Reading the interface of a minibinder, mutation by mutation

The starting design is a minibinder of 68 residues, modelled against a DNA-binding protein from Coriobacteriales, or possibly one domain of it. All structures and outcomes here come from computation, and no affinity has been measured.

Target sequence: MVYVCEFEFWASPGGNVIAEPLSLDREGTFGTSLDDAVESAADWLSMYLDDCLMRGEQPQRVSFGHALRHGGRVIAVAVSRTLGDIPAITAADAARELGVTRGRVTQLCNEGKLESWRDGTKRMVSRASVESRKED

Starting design: MSESEKEFLELFKEAVKEGVSEAFAEFVKDFLEKLKNGKIKEIWVPDSIKEEFKKLKKANGINYEFED

The binder lays a strand along the target's sheet, with its E42 and W44 making backbone hydrogen bonds to target A76 and A78. Its second helix rests F24, F27 and F31 on a patch that includes target M1, V4, V62 and F64. Mutations are always in the binder, and each design is compared with the baseline, the best design so far.

Binder I40 sits in a loop against target F64. Would I40V be expected to raise or lower binding? Neither; it would likely leave binding unchanged. Valine still reaches F64, so the extra carbon of isoleucine seems dispensable. The baseline keeps I40.

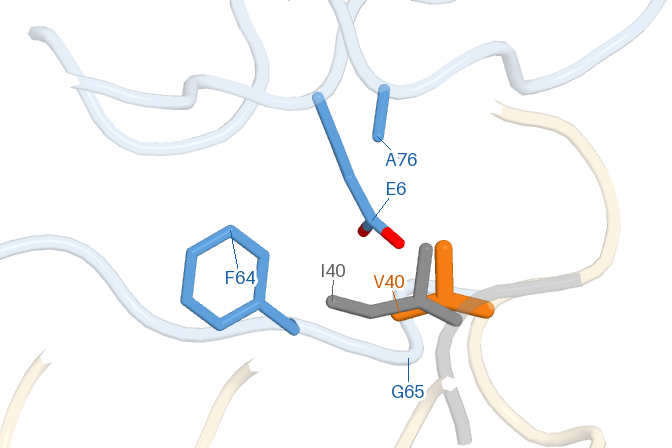
I40V near target E6, F64, G65 and A76, with the old side chain gray, the new one orange and target residues blue. Only one of the repeated predictions is pictured each time, with dashes for its possible hydrogen bonds; only those that persist from model to model count as bonds in the text.

In the second helix, F24 rests on target M1 and D30 grazes target V62 and F64. Do F24W and D30S, together with I40L, raise, lower or preserve predicted binding? They lower it. This design has no reliable modelled placement, so its contacts cannot explain the loss, and the mutations are dropped.

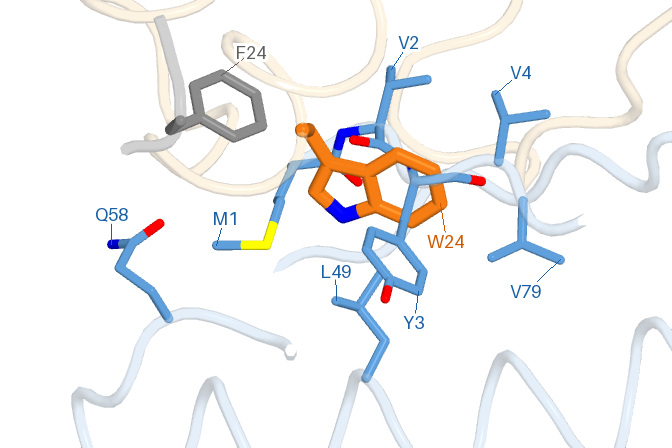
F24W laid onto the earlier design's pose, near target M1, V2, Y3 and V4.

Near the binder's C-terminus, E67 forms a salt bridge with target R73. Does E67I make the modelled binder stickier? Yes, far stickier. I67 lies against target I75, and elsewhere binder F12 and I49 meet target V2 while P46 meets target V79, although some other contacts fade. Covering a hydrophobic strand residue is probably worth more than an exposed ion pair. E67I enters the baseline.

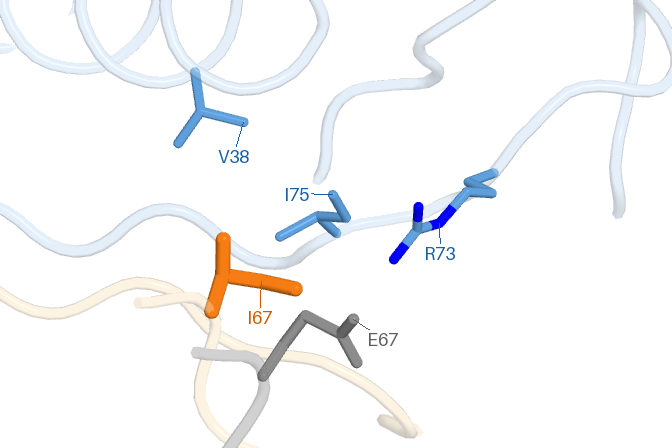
E67I near target V38, R73 and I75, with the old binder laid onto the new pose.

F12 in the first helix now touches target V2, loop residue E14 brushes target M1 and T82, and A23 in the second helix has no steady partner. Which way would F12I, E14N and A23H move predicted binding? Sharply down. I12 keeps V2, N14 has no stable contact and H23 reaches target Q58. Losing the aromatic ring may matter, but no mutation is isolated. The baseline stands.

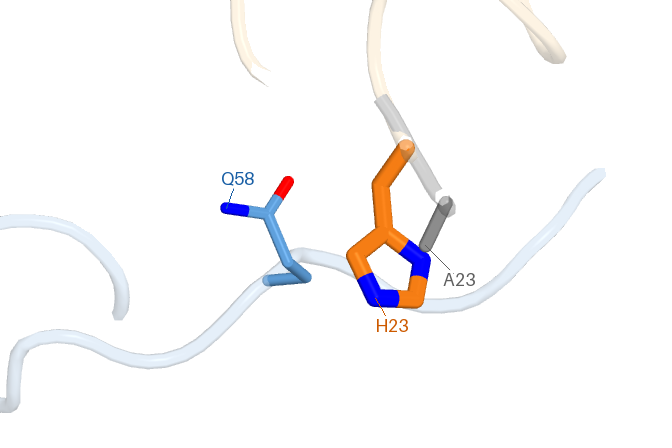
A23H near target Q58, with the old binder laid onto the new pose.

Strand residue E42 forms a salt bridge with target R73, and loop residue P46 sits on target A78 and V79. Do F12L, which alters the contact with target V2, E42Y and P46D raise, lower or preserve computed binding? They lower it. L12 hardly reaches V2, Y42 lies on R73 and I75 without a charge, and D46 makes a backbone hydrogen bond to A78 in place of proline's packing. Any of these could contribute, and none is kept.

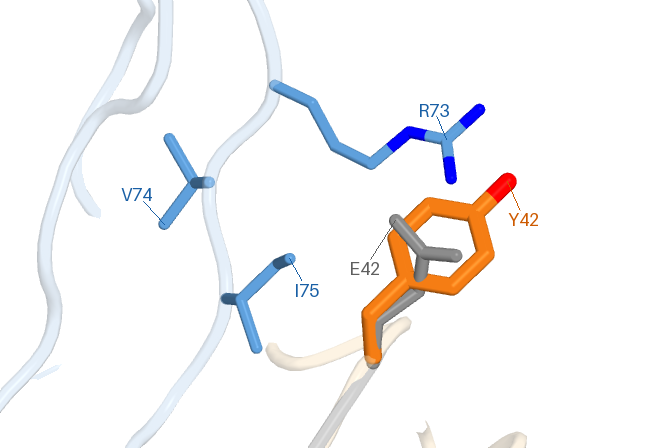
E42Y near target R73, V74 and I75.

V16 lies in a loop with no lasting target contact. Is the binder predicted to be stickier with V16S? No, less sticky. Serine finds no partner either, and binder V45 loses target A78. The contacts offer no direct explanation, and valine stays.

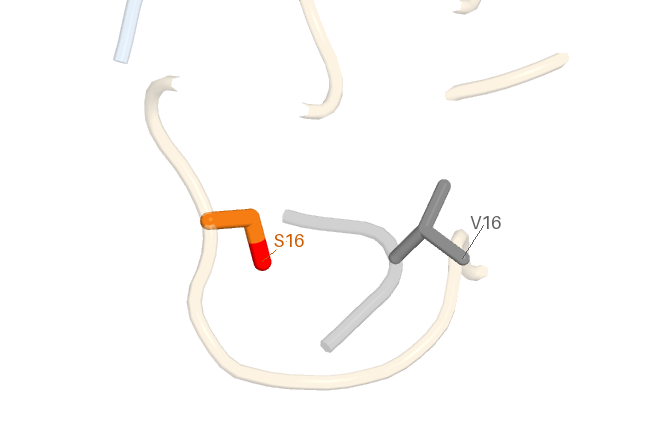
V16S, with the old binder laid onto the new pose and no target residue close enough to draw.

E26 in the second helix pairs with target R61, while F24 touches target M1 and E42 pairs with target R73. Would F24H, E26L and E42D be expected to raise or lower binding? Lower it greatly, most likely. H24 adds a hydrogen bond to the backbone of target V2 and D42 keeps its salt bridge, but L26 loses R61. That lost pair is a suspect, though the effects are entangled. The baseline is unchanged.

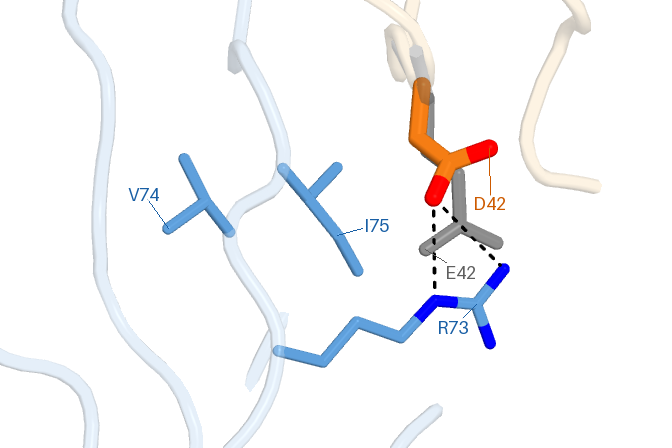
E42D near target R73, V74 and I75.

E26R alone reverses the charge facing target R61. Does it raise, lower or preserve predicted binding? It lowers it by a wide margin. R26 has no steady partner, and binder F12, F24 and F27 shift their contacts. Exchanging attraction for repulsion plausibly unsettles the helix on the target, so E26 remains.

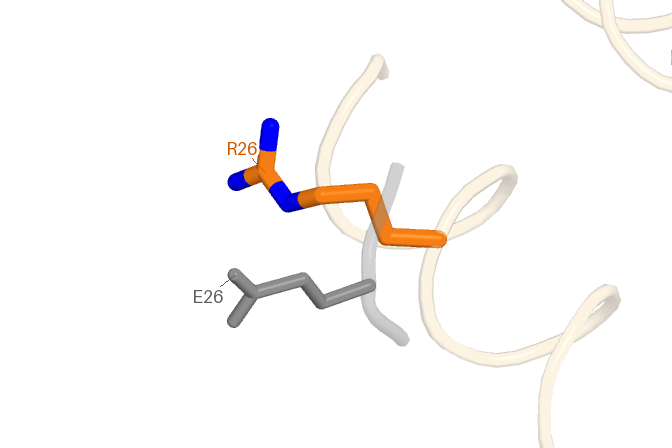
E26R, with the old binder laid onto the new pose and no target residue close enough to draw.

Strand residue I43 rests on target A76, and terminal D68 skims target D35. Do I43V and D68E, combined with E26R opposite target R61, make the modelled binder stickier? No, much less sticky. R26 sits near the like charge of R61, V43 only grazes target I75 and A76, and E68 still skims D35. E26R did comparable harm alone and could account for the result. All three are set aside.

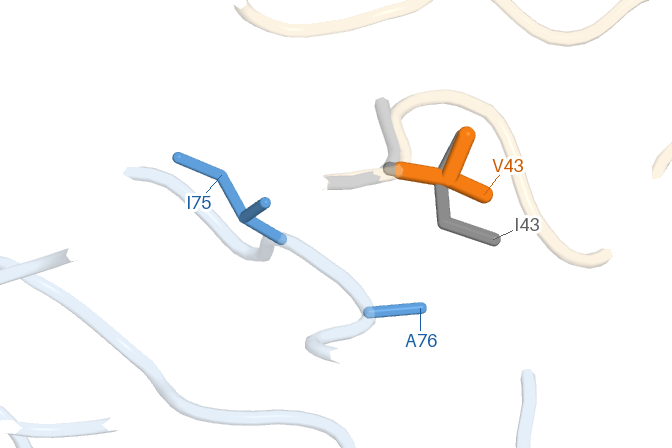
I43V near target I75 and A76.

E42Q removes the charge from the salt bridge with target R73. Should it raise or lower binding? Neither; the prediction is about level. Q42 hydrogen bonds to R73, touches target I75 and retains the backbone bond to target A76. A neutral polar partner apparently serves as well, and the baseline keeps E42.

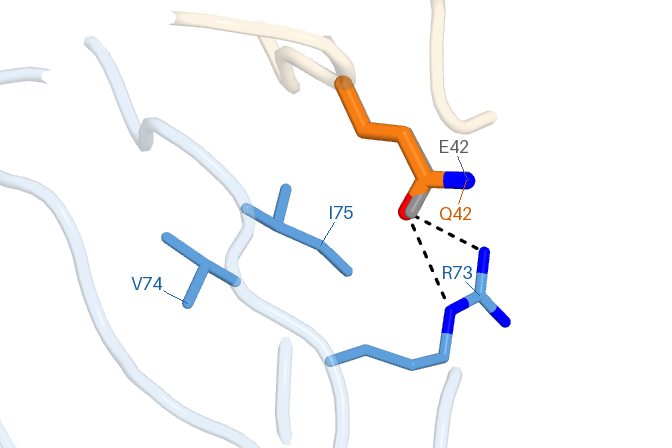
E42Q near target R73, V74 and I75.

E42W puts a large ring at the same position facing target R73. Does it raise, lower or preserve computed binding? It lowers it. W42 lies against target R73 and I75 and keeps the backbone bond, but makes no polar link to the arginine. Given the glutamine result, that link seems more useful than bulk. E42W is discarded.

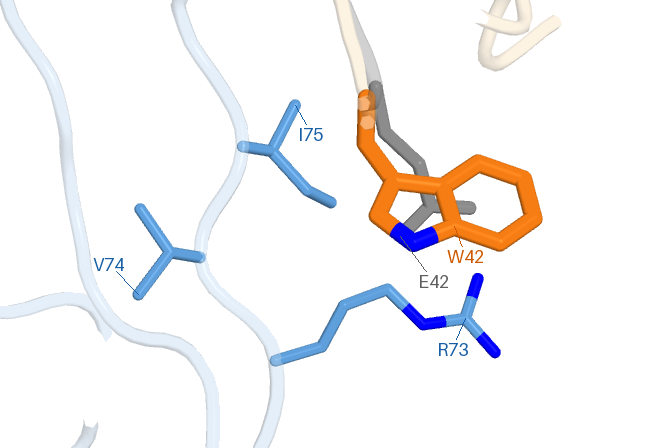
E42W near target R73, V74 and I75.

F27 in the second helix covers target Y3, V62 and F64, E14 brushes target M1 and T82, and E42 pairs with target R73. Do E14Q, F27I and E42R make the binder stickier in the model? No, far less sticky. Q14 has no stable contact, I27 retains only F64, and R42 brings positive charge close to R73. Repulsion and reduced packing are both plausible causes. The baseline holds.

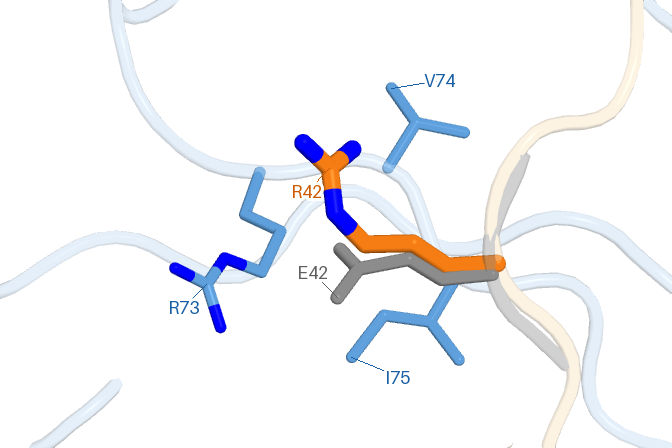
E42R near target R73, V74 and I75.

I43 touches target A76 from the binder's strand. Would I43L be expected to raise or lower binding? Neither, most likely. Leucine makes the same contact, suggesting that the branching pattern matters little here. I43 is retained.

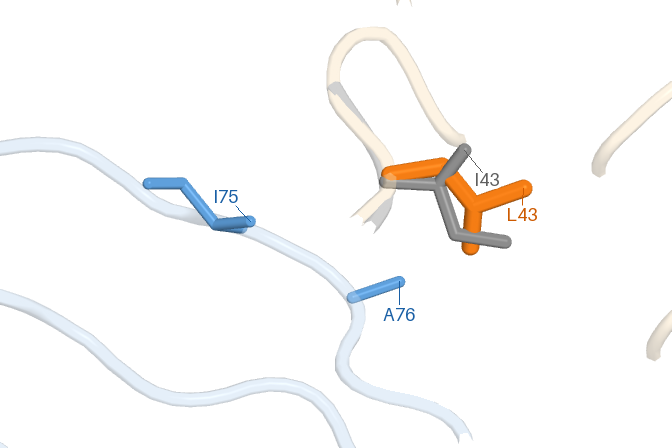
I43L near target I75 and A76.

Strand residue W44 leans on target helix residues V38 and A42, F12 touches target V2, and E14 skims target M1 and T82. Do F12I, E14M and W44F raise, lower or preserve predicted binding? They lower it steeply. F44 keeps tryptophan's contacts, whereas I12 and M14 have no steady partner. Suspicion again falls on position 12, without proof, and the baseline stays.

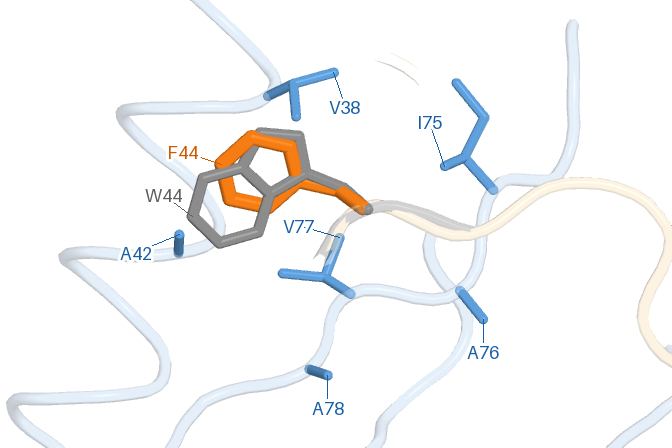
W44F near target V38, A42 and the strand from I75 to A78.

F27 covers target Y3, V62 and F64, W44 leans on target V38 and A42, and loop residue S48 just reaches target S80. Do F27Q, W44K and S48E make the modelled binder stickier? Yes, stickier. Q27 hydrogen bonds to the backbone of V62 while still touching V62 and F64. K44 lies along target V38 and V77, forms a salt bridge with target E39 and preserves the strand pairing. E48 hydrogen bonds to S80. Long polar side chains can both pack and bond, which may explain the gain, though the credit cannot be divided. All three join the baseline.

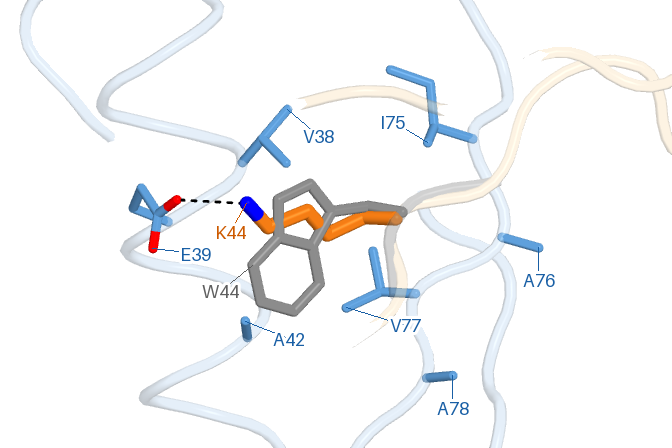
W44K near target V38, E39, A42 and the strand from I75 to A78.

In this baseline, F12 contacts target V2 and V4. Would F12Y be expected to raise or lower binding? Lower it greatly. Y12 keeps V2 but loses V4, perhaps because its hydroxyl fits poorly among nonpolar side chains. Phenylalanine stays.

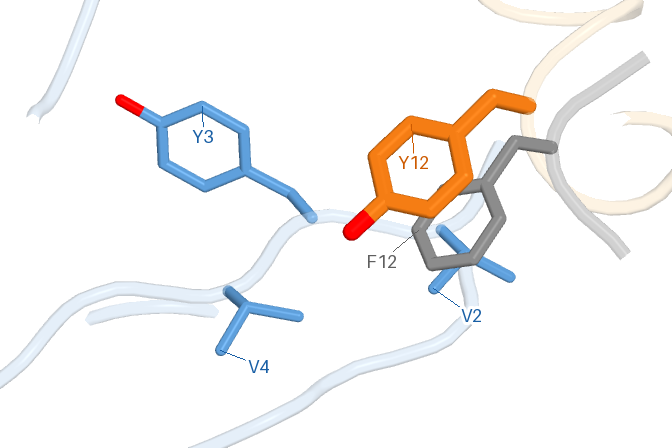
F12Y near target V2, Y3 and V4.

K13 in the first helix has no consistent target contact. Does K13Q raise, lower or preserve predicted binding? It lowers it. Q13 also lacks a partner, while binder Q27 and E48 lose their hydrogen bonds to the target. The effect appears indirect and its cause is unclear. K13 is kept.

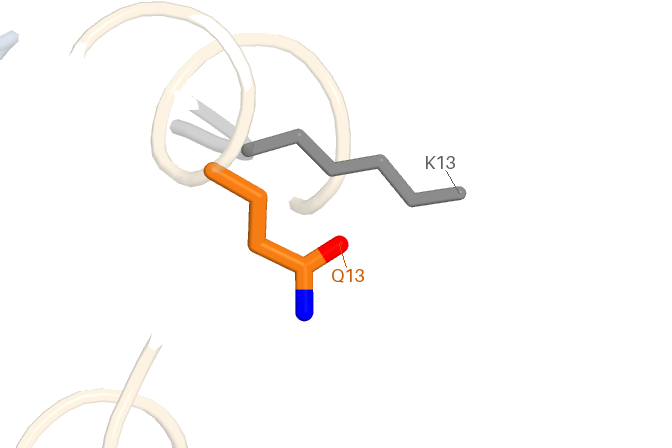
K13Q, with no target residue close enough to draw.

A15, in the loop after the first helix, touches target M1. Is the binder predicted to be stickier with A15G? Yes, stickier. G15 makes a backbone hydrogen bond to target Q58, although binder E48 loses its bond to target S80. Glycine's flexibility may let the loop settle against Q58. A15G enters the baseline.

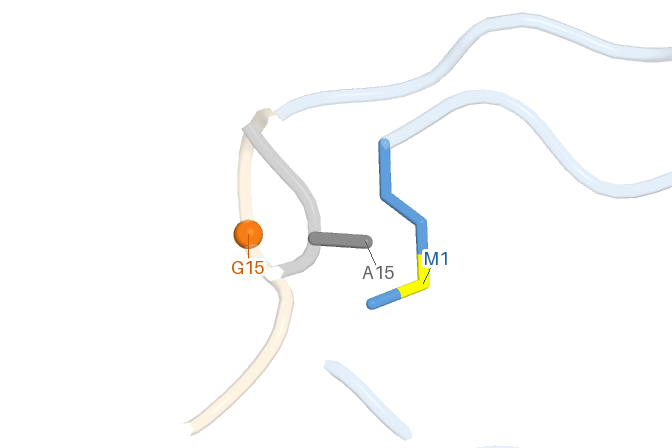
A15G near target M1.

F12 still spans target V2 and V4. Would F12M raise or lower computed binding? Lower it, most likely. M12 reaches only V2, suggesting that a flexible chain fills this spot less well than a flat, nonpolar ring. The baseline keeps F12.

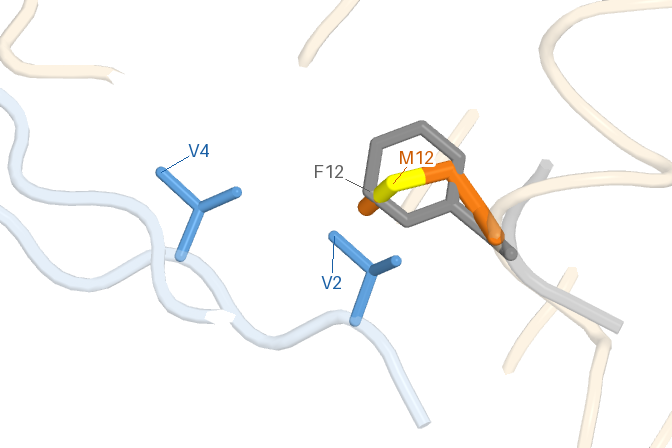
F12M near target V2 and V4.

The best design carries A15G, F27Q, W44K, S48E and E67I. It is predicted to bind far better than the start, with a confidently modelled interface.

Final design: MSESEKEFLELFKEGVKEGVSEAFAEQVKDFLEKLKNGKIKEIKVPDEIKEEFKKLKKANGINYEFID

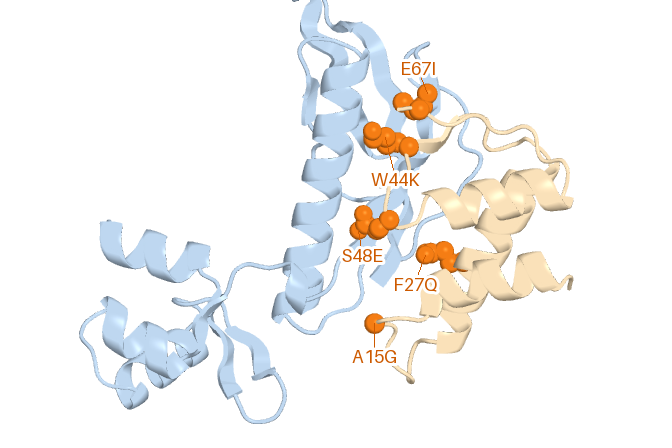
The final complex, with the target pale blue, the binder pale orange and side chains that differ from the start as orange spheres.

For this target, the predictions favor a binder strand paired with target A76 and A78, supported by hydrophobic packing. That means isoleucine at binder position 67 against target I75 and V38, and phenylalanine at 12 over target V2 and V4. Binder F31 and I40 cover target F64, and positions 40 and 43 tolerate at least one similar aliphatic replacement each.

Around that packing, the predictions favor glutamate or glutamine at binder position 42 facing target R73, glycine at 15 near target Q58, and Q27, K44 and E48 as a set. They also favor keeping E26, which pairs with target R61 in an earlier baseline. They argue against arginine at 26, tryptophan and probably other bulky or positive residues at 42, and any of the tested replacements for F12. Binder K13 and V16 are best left alone too, since changing either lowers predicted binding even though neither has a steady target contact.